Substitutions in a minibinder against a ketosteroid isomerase-related protein

An arginine on one of the target's helices stood out in this site, because the starting binder met it with both backbone hydrogen bonds and nonpolar side chains. The target was a ketosteroid isomerase-related protein from Aeromicrobium, possibly a single domain of it, and the binder was a helical miniprotein of 87 residues. All structures and outcomes here were computed predictions, untested by experiment.

Target sequence: MTEPRDGTHPFLRALDRLTAASEVGDEAAFAHLFSPDATIWQSTVQRETSVPEFVRILRILDRTVTELQYVDRRVDVFESGAVEQHVLEGTRMSDRMRVRLQACVVVRFDERGLIRELREYIDSGEAAEFVSRHRSNTGT

Starting binder sequence: MSPEEEAERRRLIEEIEEEEDELLNKEELSENEIEALAFLFYLTQKGIDMESLSPKTLEEILKLFRKILKEGMHEGEAEELVRRIKA

Co-folded model of the target and the binder:
Amino acid sequence: MTEPRDGTHPFLRALDRLTAASEVGDEAAFAHLFSPDATIWQSTVQRETSVPEFVRILRILDRTVTELQYVDRRVDVFESGAVEQHVLEGTRMSDRMRVRLQACVVVRFDERGLIRELREYIDSGEAAEFVSRHRSNTGT
Amino acid sequence: MSPEEEAERRRLIEEIEEEEDELLNKEELSENEIEALAFLFYLTQKGIDMESLSPKTLEEILKLFRKILKEGMHEGEAEELVRRIKA
């Protein structure tokens, strides 16, 4: 099997597909990138979740924030996976404010090139406000 | 947990998921509907696992979800519920 002509690493291509599916809310394309027994962990959730549960989180994002884009992407490939740093940006629908969410994602692949494990470290302050502004009557 | 209590838990979880699905499948969402979805997202991002909650706590979540649909999100309500769940 020949290498890709553009020199793009297969893990980089997989992460590009994951990002593209997430940005447009293509749930089937997103889910098909994972192995059947894949595990997901997010620092804000602090427990292992399933692919269907992770997809539901993305469905909520798609309905509460428009113009989702992953920017400032930096990917470092290692033997069984990759680390991606990025900023997720969008427009919060409730008040039309621009919002951002900094994250670092560690992904490991199986022999078929499907995601076996995804661990995402998220800025918790930004996550709490990404889809809705939660403020007290005291203006905090 | 008794079989009756577990059945009640499942029913409440399914009811919350059904109401969430109804919103996720609508063509247009009102501001209250957006805030109700944001409330469920907030619970998840605070580590709340519905599968581990009592029927009483699930009823509180469902009640607040429905209140937000009717009245919108009032300041501090979601945060206070999370504090009670984690207490």
């Amino acid at each position: 099997m020949t290498e890709p002509r553009d020199g793009t690493h297969p893990f980089l291509r997989a992460l590009d597909r994951l990002t593209a599916a997430s940005e447009v809310g293509d749930e089937a394309a997103f889910a098909h990138l994972f192995s059947p027994d894949a595990t997901i962990w997010q620092s804000t959730v602090q427990r292992e979740t399933s692919v269907p549960e992770f997809v539901r989180i993305l469905r909520i994002l798609d309905r509460t924030v428009t113009e989702l884009q992953y920017v400032d992407r930096r990917v470092d490939v290692f033997e069984s996976g990759a680390v991606e740093q990025h900023v997720l940006e969008g427009t919060r629908m409730s008040d039309r404010m621009r919002v951002r969410l900094q994250a670092c994602v560690v992904v490991r692949f199986d022999e078929r090139g499907l995601i076996r494990e995804l661990r995402e470290y998220i800025d918790s302050g930004e996550a709490a406000e990404f889809v809705s502004r939660h403020r007290s009557n005291t203006g905090t | 947990m008794s079989p009756e209590e577990e059945a009640e838990r499942r029913r409440l979880i399914e009811e919350i998921e059904e109401e969430e699905d109804e919103l996720l499948n609508k063509e247009e969402l009102s501001e209250n509907e957006i805030e109700a979805l944001a409330f469920l997202f907030y619970l998840t991002q605070k580590g709340i696992d519905m599968e581990s909650l009592s029927p009483k706590t699930l009823e509180e979540i469902l009640k607040l979800f429905r209140k937000i649909l009717k009245e919108g999100m009032h300041e501090g309500e979601a945060e206070e519920l999370v504090r009670r769940i984690k207490a």

That arginine was R63. The backbone of binder L23, L24 and K26 hydrogen-bonded to it, while binder L24 and L29 lay against it. Nearby, target R56 and R59 paired with acidic residues on the binder's first helix, and F41 on the binder's second helix rested on target I57, I60, L61 and V131. Each mutant was made in the binder, from the running best, which at first was the starting design.

The L23Y+L29D+Q45S mutant was predicted to interact far more weakly than the running best. Binder Y23 kept the backbone hydrogen bond to target R63, and D29 traded nonpolar contact with that arginine for a salt bridge. The short S45 lost the glutamine's hydrogen bond to target T44 and only grazed it, and binder D21 lost its salt bridge to target R56. The new charge pair apparently could not offset the losses, though no single substitution could be blamed.

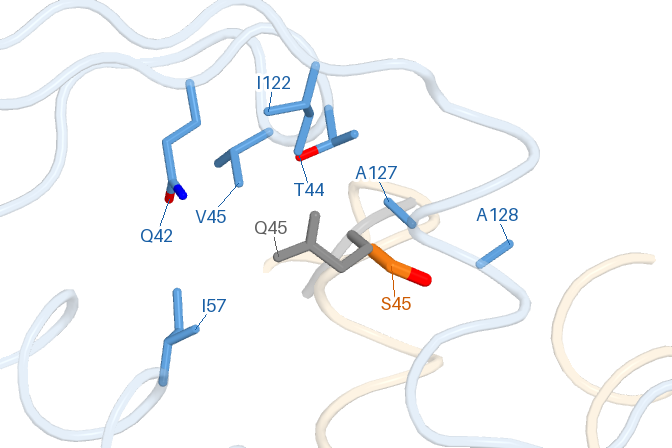
Binder Q45S near target T44, V45 and A127, with the old side chain in gray, the new one in orange and target residues in blue. These views use one predicted model apiece and draw its polar contacts as dashes; a bond that most other predictions lack is treated as absent in the text.

For E20K+L37M+I48V, the predicted affinity declined sharply. The mutant could not be placed reliably on the target, leaving only the old contacts to reason from. Binder E20 had formed a salt bridge with target R56, L37 had touched target T64, and I48 had only skimmed target R47. A lysine facing an arginine would replace attraction with repulsion, making E20K a plausible but unproven cause.

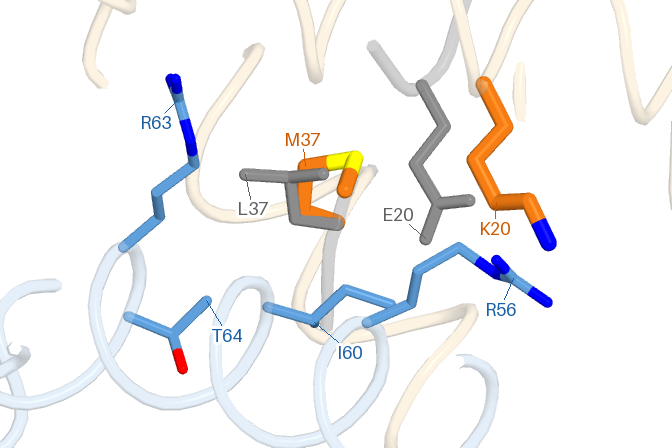
Binder L37M and E20K with target R56, I60, R63 and T64.

In the computational screen, D49N was predicted to leave binding about unchanged, and it was not kept. The asparagine still leaned on target R47 but could not form the aspartate's salt bridge, and binder L23 lost its backbone bond to target R63. Charge pairs on loops often add little, since water solvates both partners well.

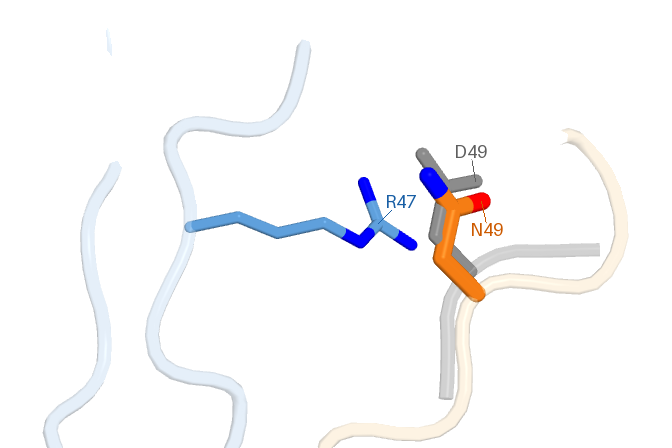
Binder D49N beside target R47.

The modelled interaction of L24D+L29F+A38K lost a great deal of strength. No trustworthy complex emerged. Binder L24 had lain across target R59, I60 and R63, L29 against R63, and A38 against V131 and S132. Putting charges at two nonpolar contacts while enlarging another side chain offered several possible reasons for the drop.

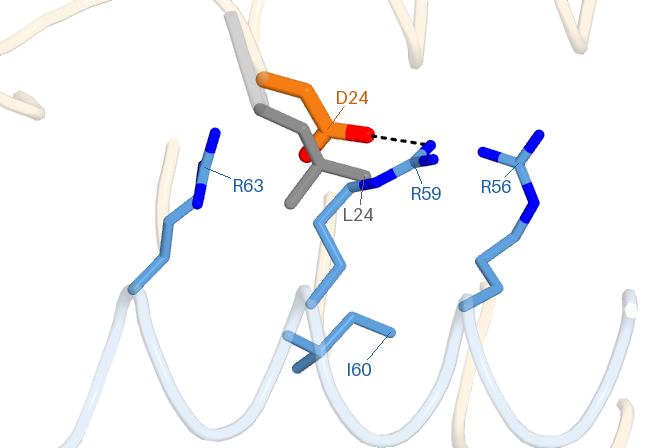
Binder L24D among target R56, R59, I60 and R63.

With L24H, the predicted affinity improved, and this mutant became the running best. The histidine kept the leucine's contacts with target R59 and I60 and its backbone bond to R63, but no longer lay against R63. Binder E17 gained contact with target R56, and binder E20 and L37 with I60, while N25 lost its hydrogen bond to target R59 and Q45 loosened against target T44. A flat, polar ring can suit a spot between arginines and an isoleucine, and the benefit may have come from the neighbors settling closer.

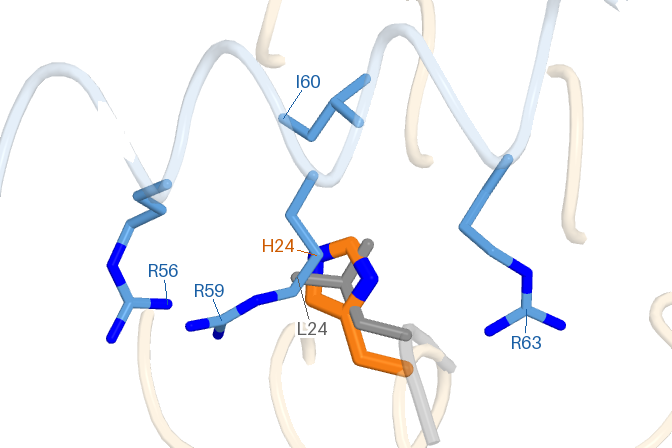
Binder L24H with target R56, R59, I60 and R63.

The screen predicted that E17Y+L37E+F41A would weaken binding greatly. It gave no dependable binding arrangement. Binder E17 had touched target R56, while L37 and F41 had covered I60, with F41 also reaching I57 and V131. Shrinking the ring and adding a charge beside this greasy patch probably made it costly to bury, but the effects could not be separated.

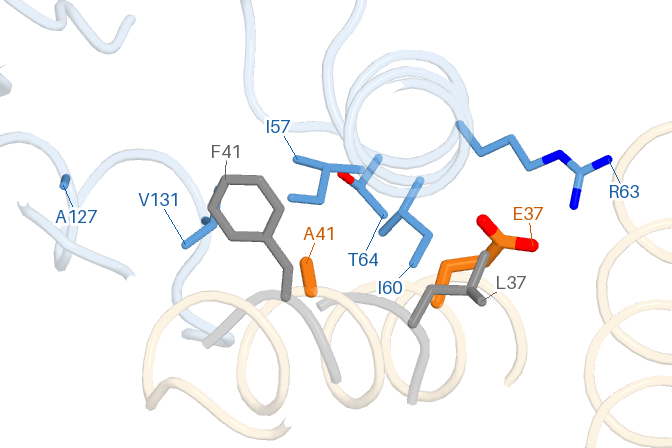
Binder F41A and L37E with target I57, I60, T64 and V131.

The interaction made by E20D+L37P+A78L was also computed to be much weaker than that of the running best. The binder's position was again uncertain. Aspartate kept the charge of binder E20 but had less reach toward target R56 and I60. Proline, which lacks a backbone amide hydrogen, may have disrupted the second helix where L37 had met target I60. Binder A78 had made no lasting target contact.

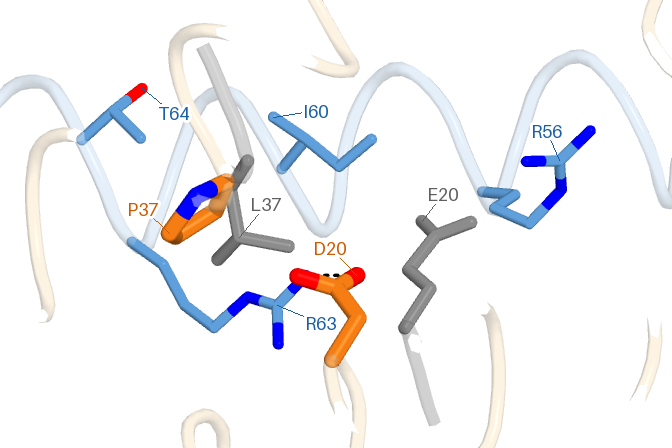
Binder E20D and L37P with target R56, I60, R63 and T64.

For N25D, the predicted affinity held steady, so the running best stood. Binder N25 no longer had a stable partner, and the aspartate only brushed target R63. A contact between binder M73 and target H134 also disappeared. An added negative charge near the arginines seemed to offer little without a firm pairing.

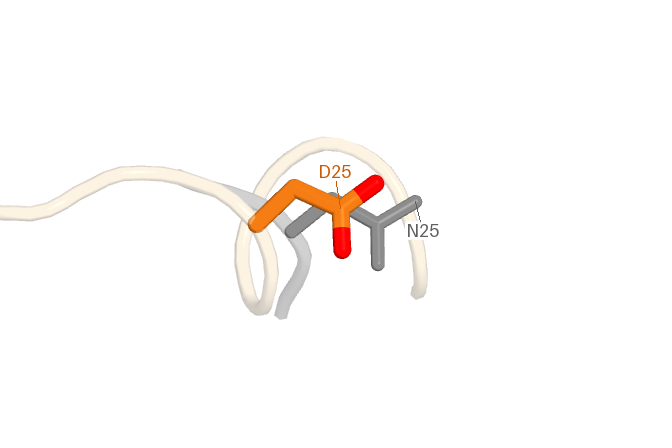
Binder N25D, with no target residue close enough to draw.

In the screen, H24E was predicted to weaken binding markedly. The glutamate formed a salt bridge with target R59 and kept the backbone bond to R63, but gave up the histidine's contact with I60. Binder E17 also left target R56, and M73 left H134. This lone substitution suggested that covering the isoleucine was worth more than pairing with the arginine beside it.

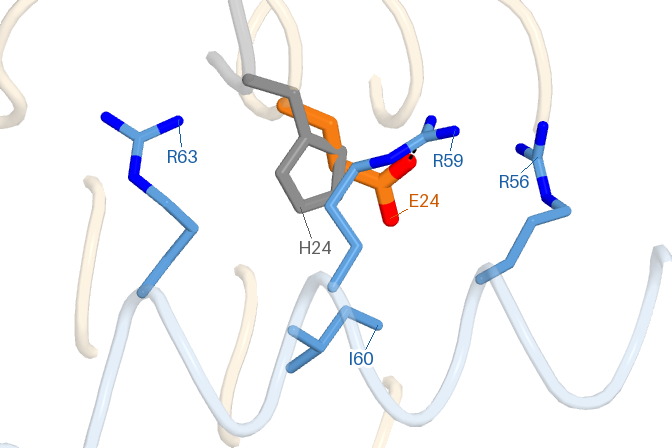
Binder H24E among target R56, R59, I60 and R63.

The L40S mutant's predicted interaction fell far below that of the running best. No credible complex was obtained, although binder L40 had made only glancing contact with target I60. So small a contact did not explain the result. The leucine may have supported the binder's own fold, which a small polar serine would do poorly.

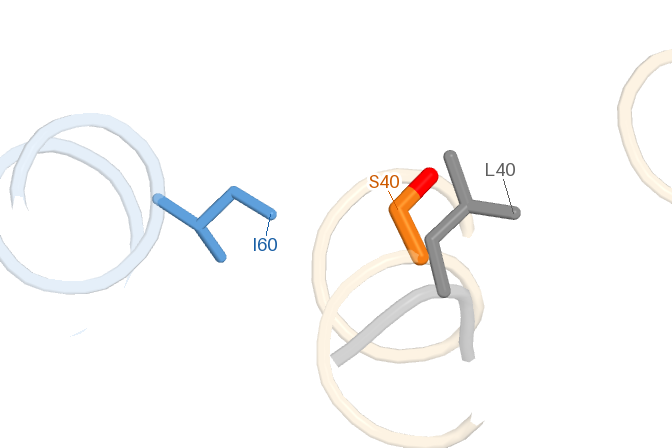
Binder L40S near target I60.

For L53T, the computed affinity stayed about level, and the substitution was left behind. Neither side chain at this binder loop position touched the target consistently. Elsewhere, binder I34 gained contact with target S94 and Q45 with target T44, while M73 lost H134, all to little net effect.

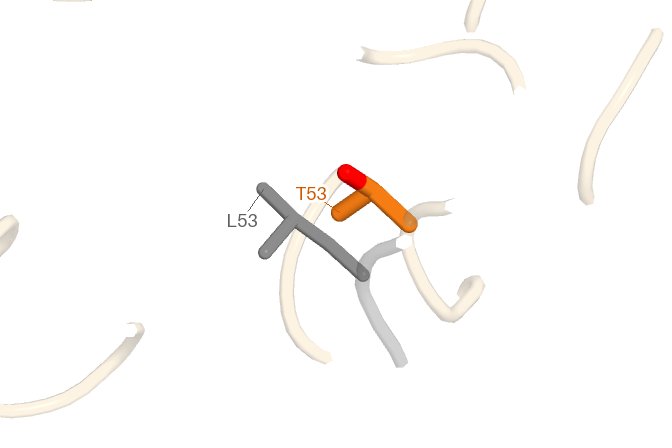
Binder L53T, with no target residue within drawing range.

The screen predicted essentially unchanged binding for E75Q, which was not adopted. The binder's glutamate had only skimmed target N137, and the glutamine skimmed H134, N137 and T138. With such loose contact along this target loop, the charge appeared dispensable.

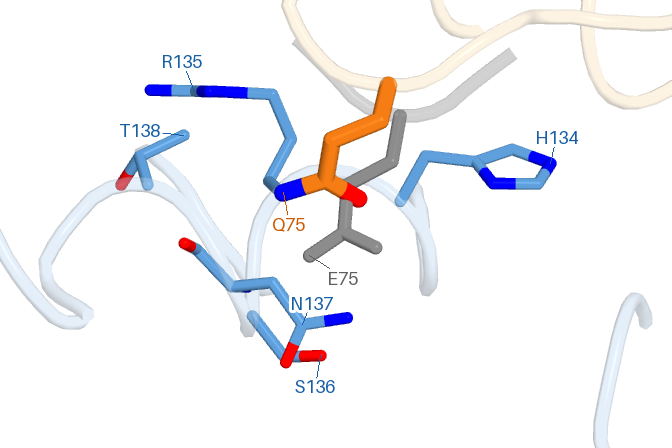
Binder E75Q beside target H134, R135, N137 and T138.

The interaction made by E17L+T44I+Q45M gained predicted strength, and this mutant took over as the running best, with H24 retained. Binder L17 lay against target R56 as the glutamate had. Binder I44 kept the threonine's contact with target I57 and added R56, while M45 exchanged a hydrogen bond to target T44 for nonpolar contact with target T44 and I57. Binder L37 shifted from target I60 to R63, and the D21 salt bridge to target R56 and the M73 contact with H134 were lost. Better cover of I57 and the hydrocarbon stem of R56 was a likely explanation, with the credit belonging to the set.

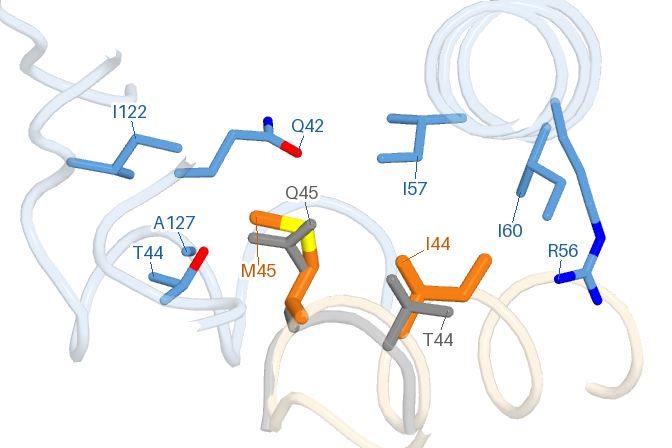
Binder Q45M and T44I with target Q42, T44, R56, I57 and I60.

With L29Y, the predicted affinity dropped steeply. The tyrosine stayed against target R63 and added a hydrogen bond to it, and binder H24 also gained a hydrogen bond and close contact there. However, binder L23 and K26 lost their backbone bonds to R63, and I34 came away from target T64. The larger ring may have rearranged the surroundings of the arginine, costing more than the new bonds returned.

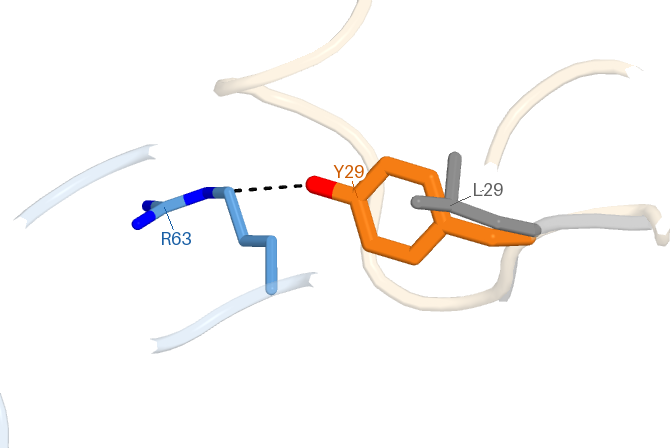
Binder L29Y against target R63.

In the screen, K26E+I44P+E75V was predicted to reduce binding substantially. Binder E26 preserved the backbone bond to target R63, while V75 rested against target R135 in place of a bond between the two backbones. Binder P44 lost the isoleucine's hold on target R56 and I57 and merely grazed target T44 and V45. A proline within the helix was the likeliest cause, though it was not tested alone.

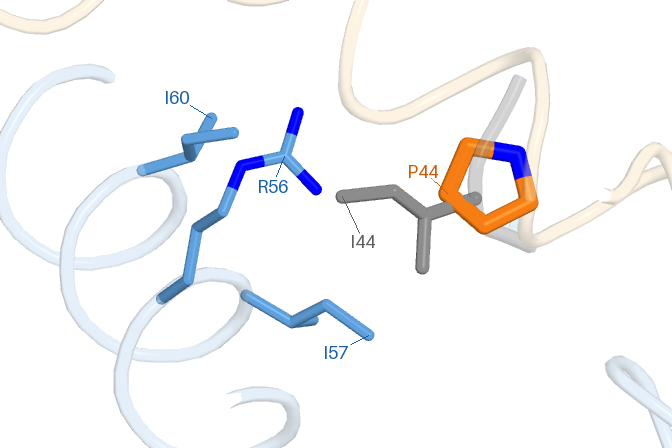
Binder I44P with target R56, I57 and I60.

Tried on the newer running best, D49N made an interaction of about the same predicted strength and was again set aside. The asparagine kept contact with target R47 without the salt bridge. The binder's aspartate had also sat near the like charge of target E53, so removing an attraction and a repulsion together may have roughly balanced out.

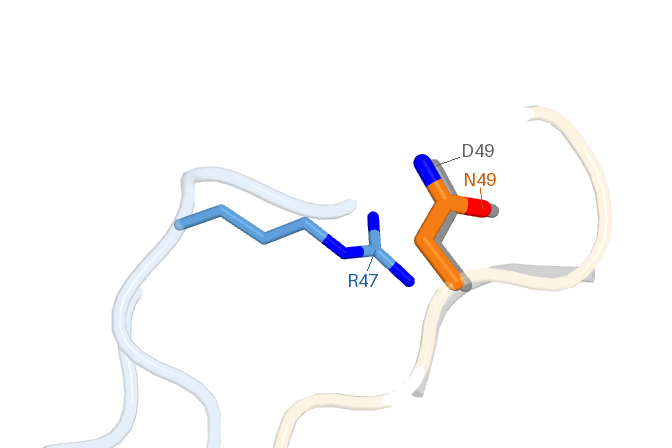
Binder D49N next to target R47.

For H24L+F41G+M50F, the predicted affinity changed little, and the running best remained. Binder L24 lay across target R59, I60 and R63 again, and N25 recovered its hydrogen bond to R59. Binder G41 scarcely reached the nonpolar patch that the phenylalanine had covered, and F50, like the methionine, only brushed target R56. Binder L23 and L37 lost their contacts with target R63, and A38 lost V131. The contacts did not explain why so much loss was tolerated, but the result showed that F41 was not indispensable in every setting.

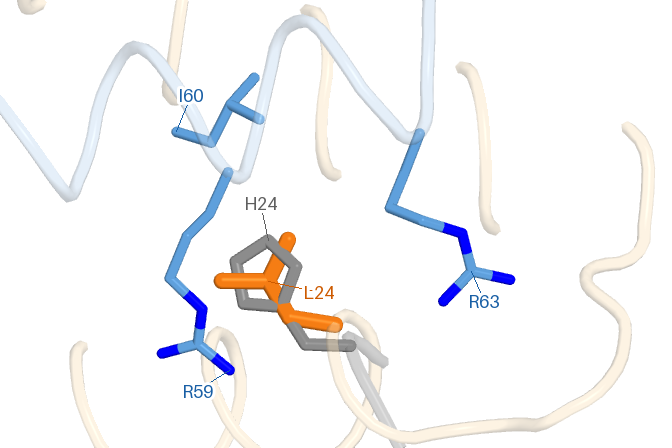
Binder H24L with target R59, I60 and R63.

The screen predicted much weaker binding for L29H+E71Y+H74N. Binder H29 still lay against target R63, but the backbone bonds from L23 and K26 to that arginine vanished, as they had with L29Y. The other two substitutions removed faint contacts with target R135. The repeated pattern pointed toward the ring at binder position 29, without isolating it.

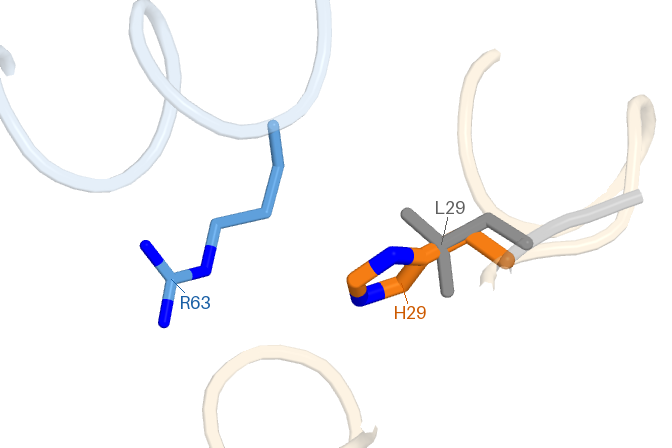
Binder L29H beside target R63.

The interaction made by H24Y+E35Q+I44V lost much of its predicted strength. Binder Y24 hydrogen-bonded to target E27, lay against R59 and R63 and kept the backbone bond, but left I60, as E24 had. The smaller V44 held target I57 but not R56, Q35 lost light contacts with target S94 and R135, and binder L37 parted from R63. Reduced nonpolar cover of I60 and R56 could account for the decline.

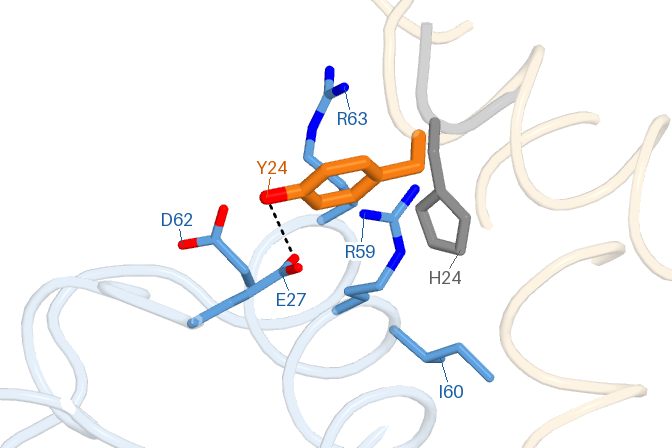
Binder H24Y with target E27, R59, I60, D62 and R63.

The best design overall was therefore E17L+L24H+T44I+Q45M. It was predicted to bind better than the starting design, and its interface was modelled with confidence.

Final binder sequence: MSPEEEAERRRLIEEILEEEDELHNKEELSENEIEALAFLFYLIMKGIDMESLSPKTLEEILKLFRKILKEGMHEGEAEELVRRIKA

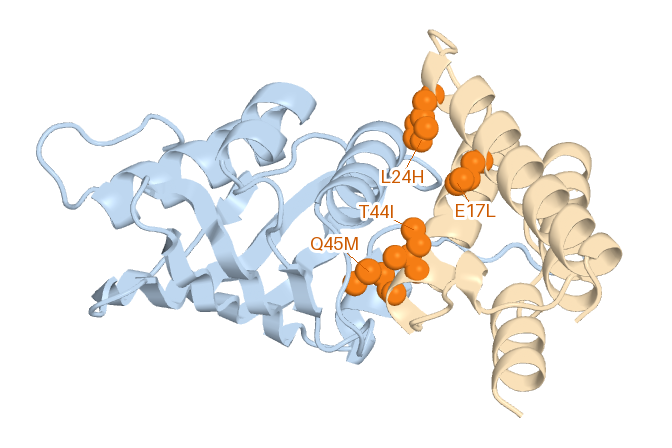
The whole final complex, with the target in pale blue, the binder in pale orange and side chains that differ from the start as orange spheres.

For this target, the predictions favored a binder that covered the helix from target R56 to T64 with close, largely nonpolar contacts. Target R63 was best met by backbone hydrogen bonds from binder positions 23, 24 and 26, with leucines at 29 and 37 alongside. Every mutant that replaced either leucine fared much worse, though only L29Y was tested alone. Binder position 24 called for a side chain that reached target I60 as well as R59, with histidine preferred to leucine in the direct comparison. Around target R56, I57 and T44, the favored set was leucine at binder position 17, isoleucine at 44 and methionine at 45, together with the E20 salt bridge to R56.

The predictions also favored keeping binder L40, despite its slight contact. Binder F41 covered target I57, I60, L61 and V131, although one combination tolerated its loss, and binder positions 25, 49, 53 and 75 accepted the polar substitutions tried. The changes to avoid were rings at binder position 29, acids at 24, a positive charge at 20 and prolines in the second helix, with the caution that several of these were seen only in combination. Although the site was rich in arginine, a new salt bridge that displaced nonpolar contact never improved predicted binding.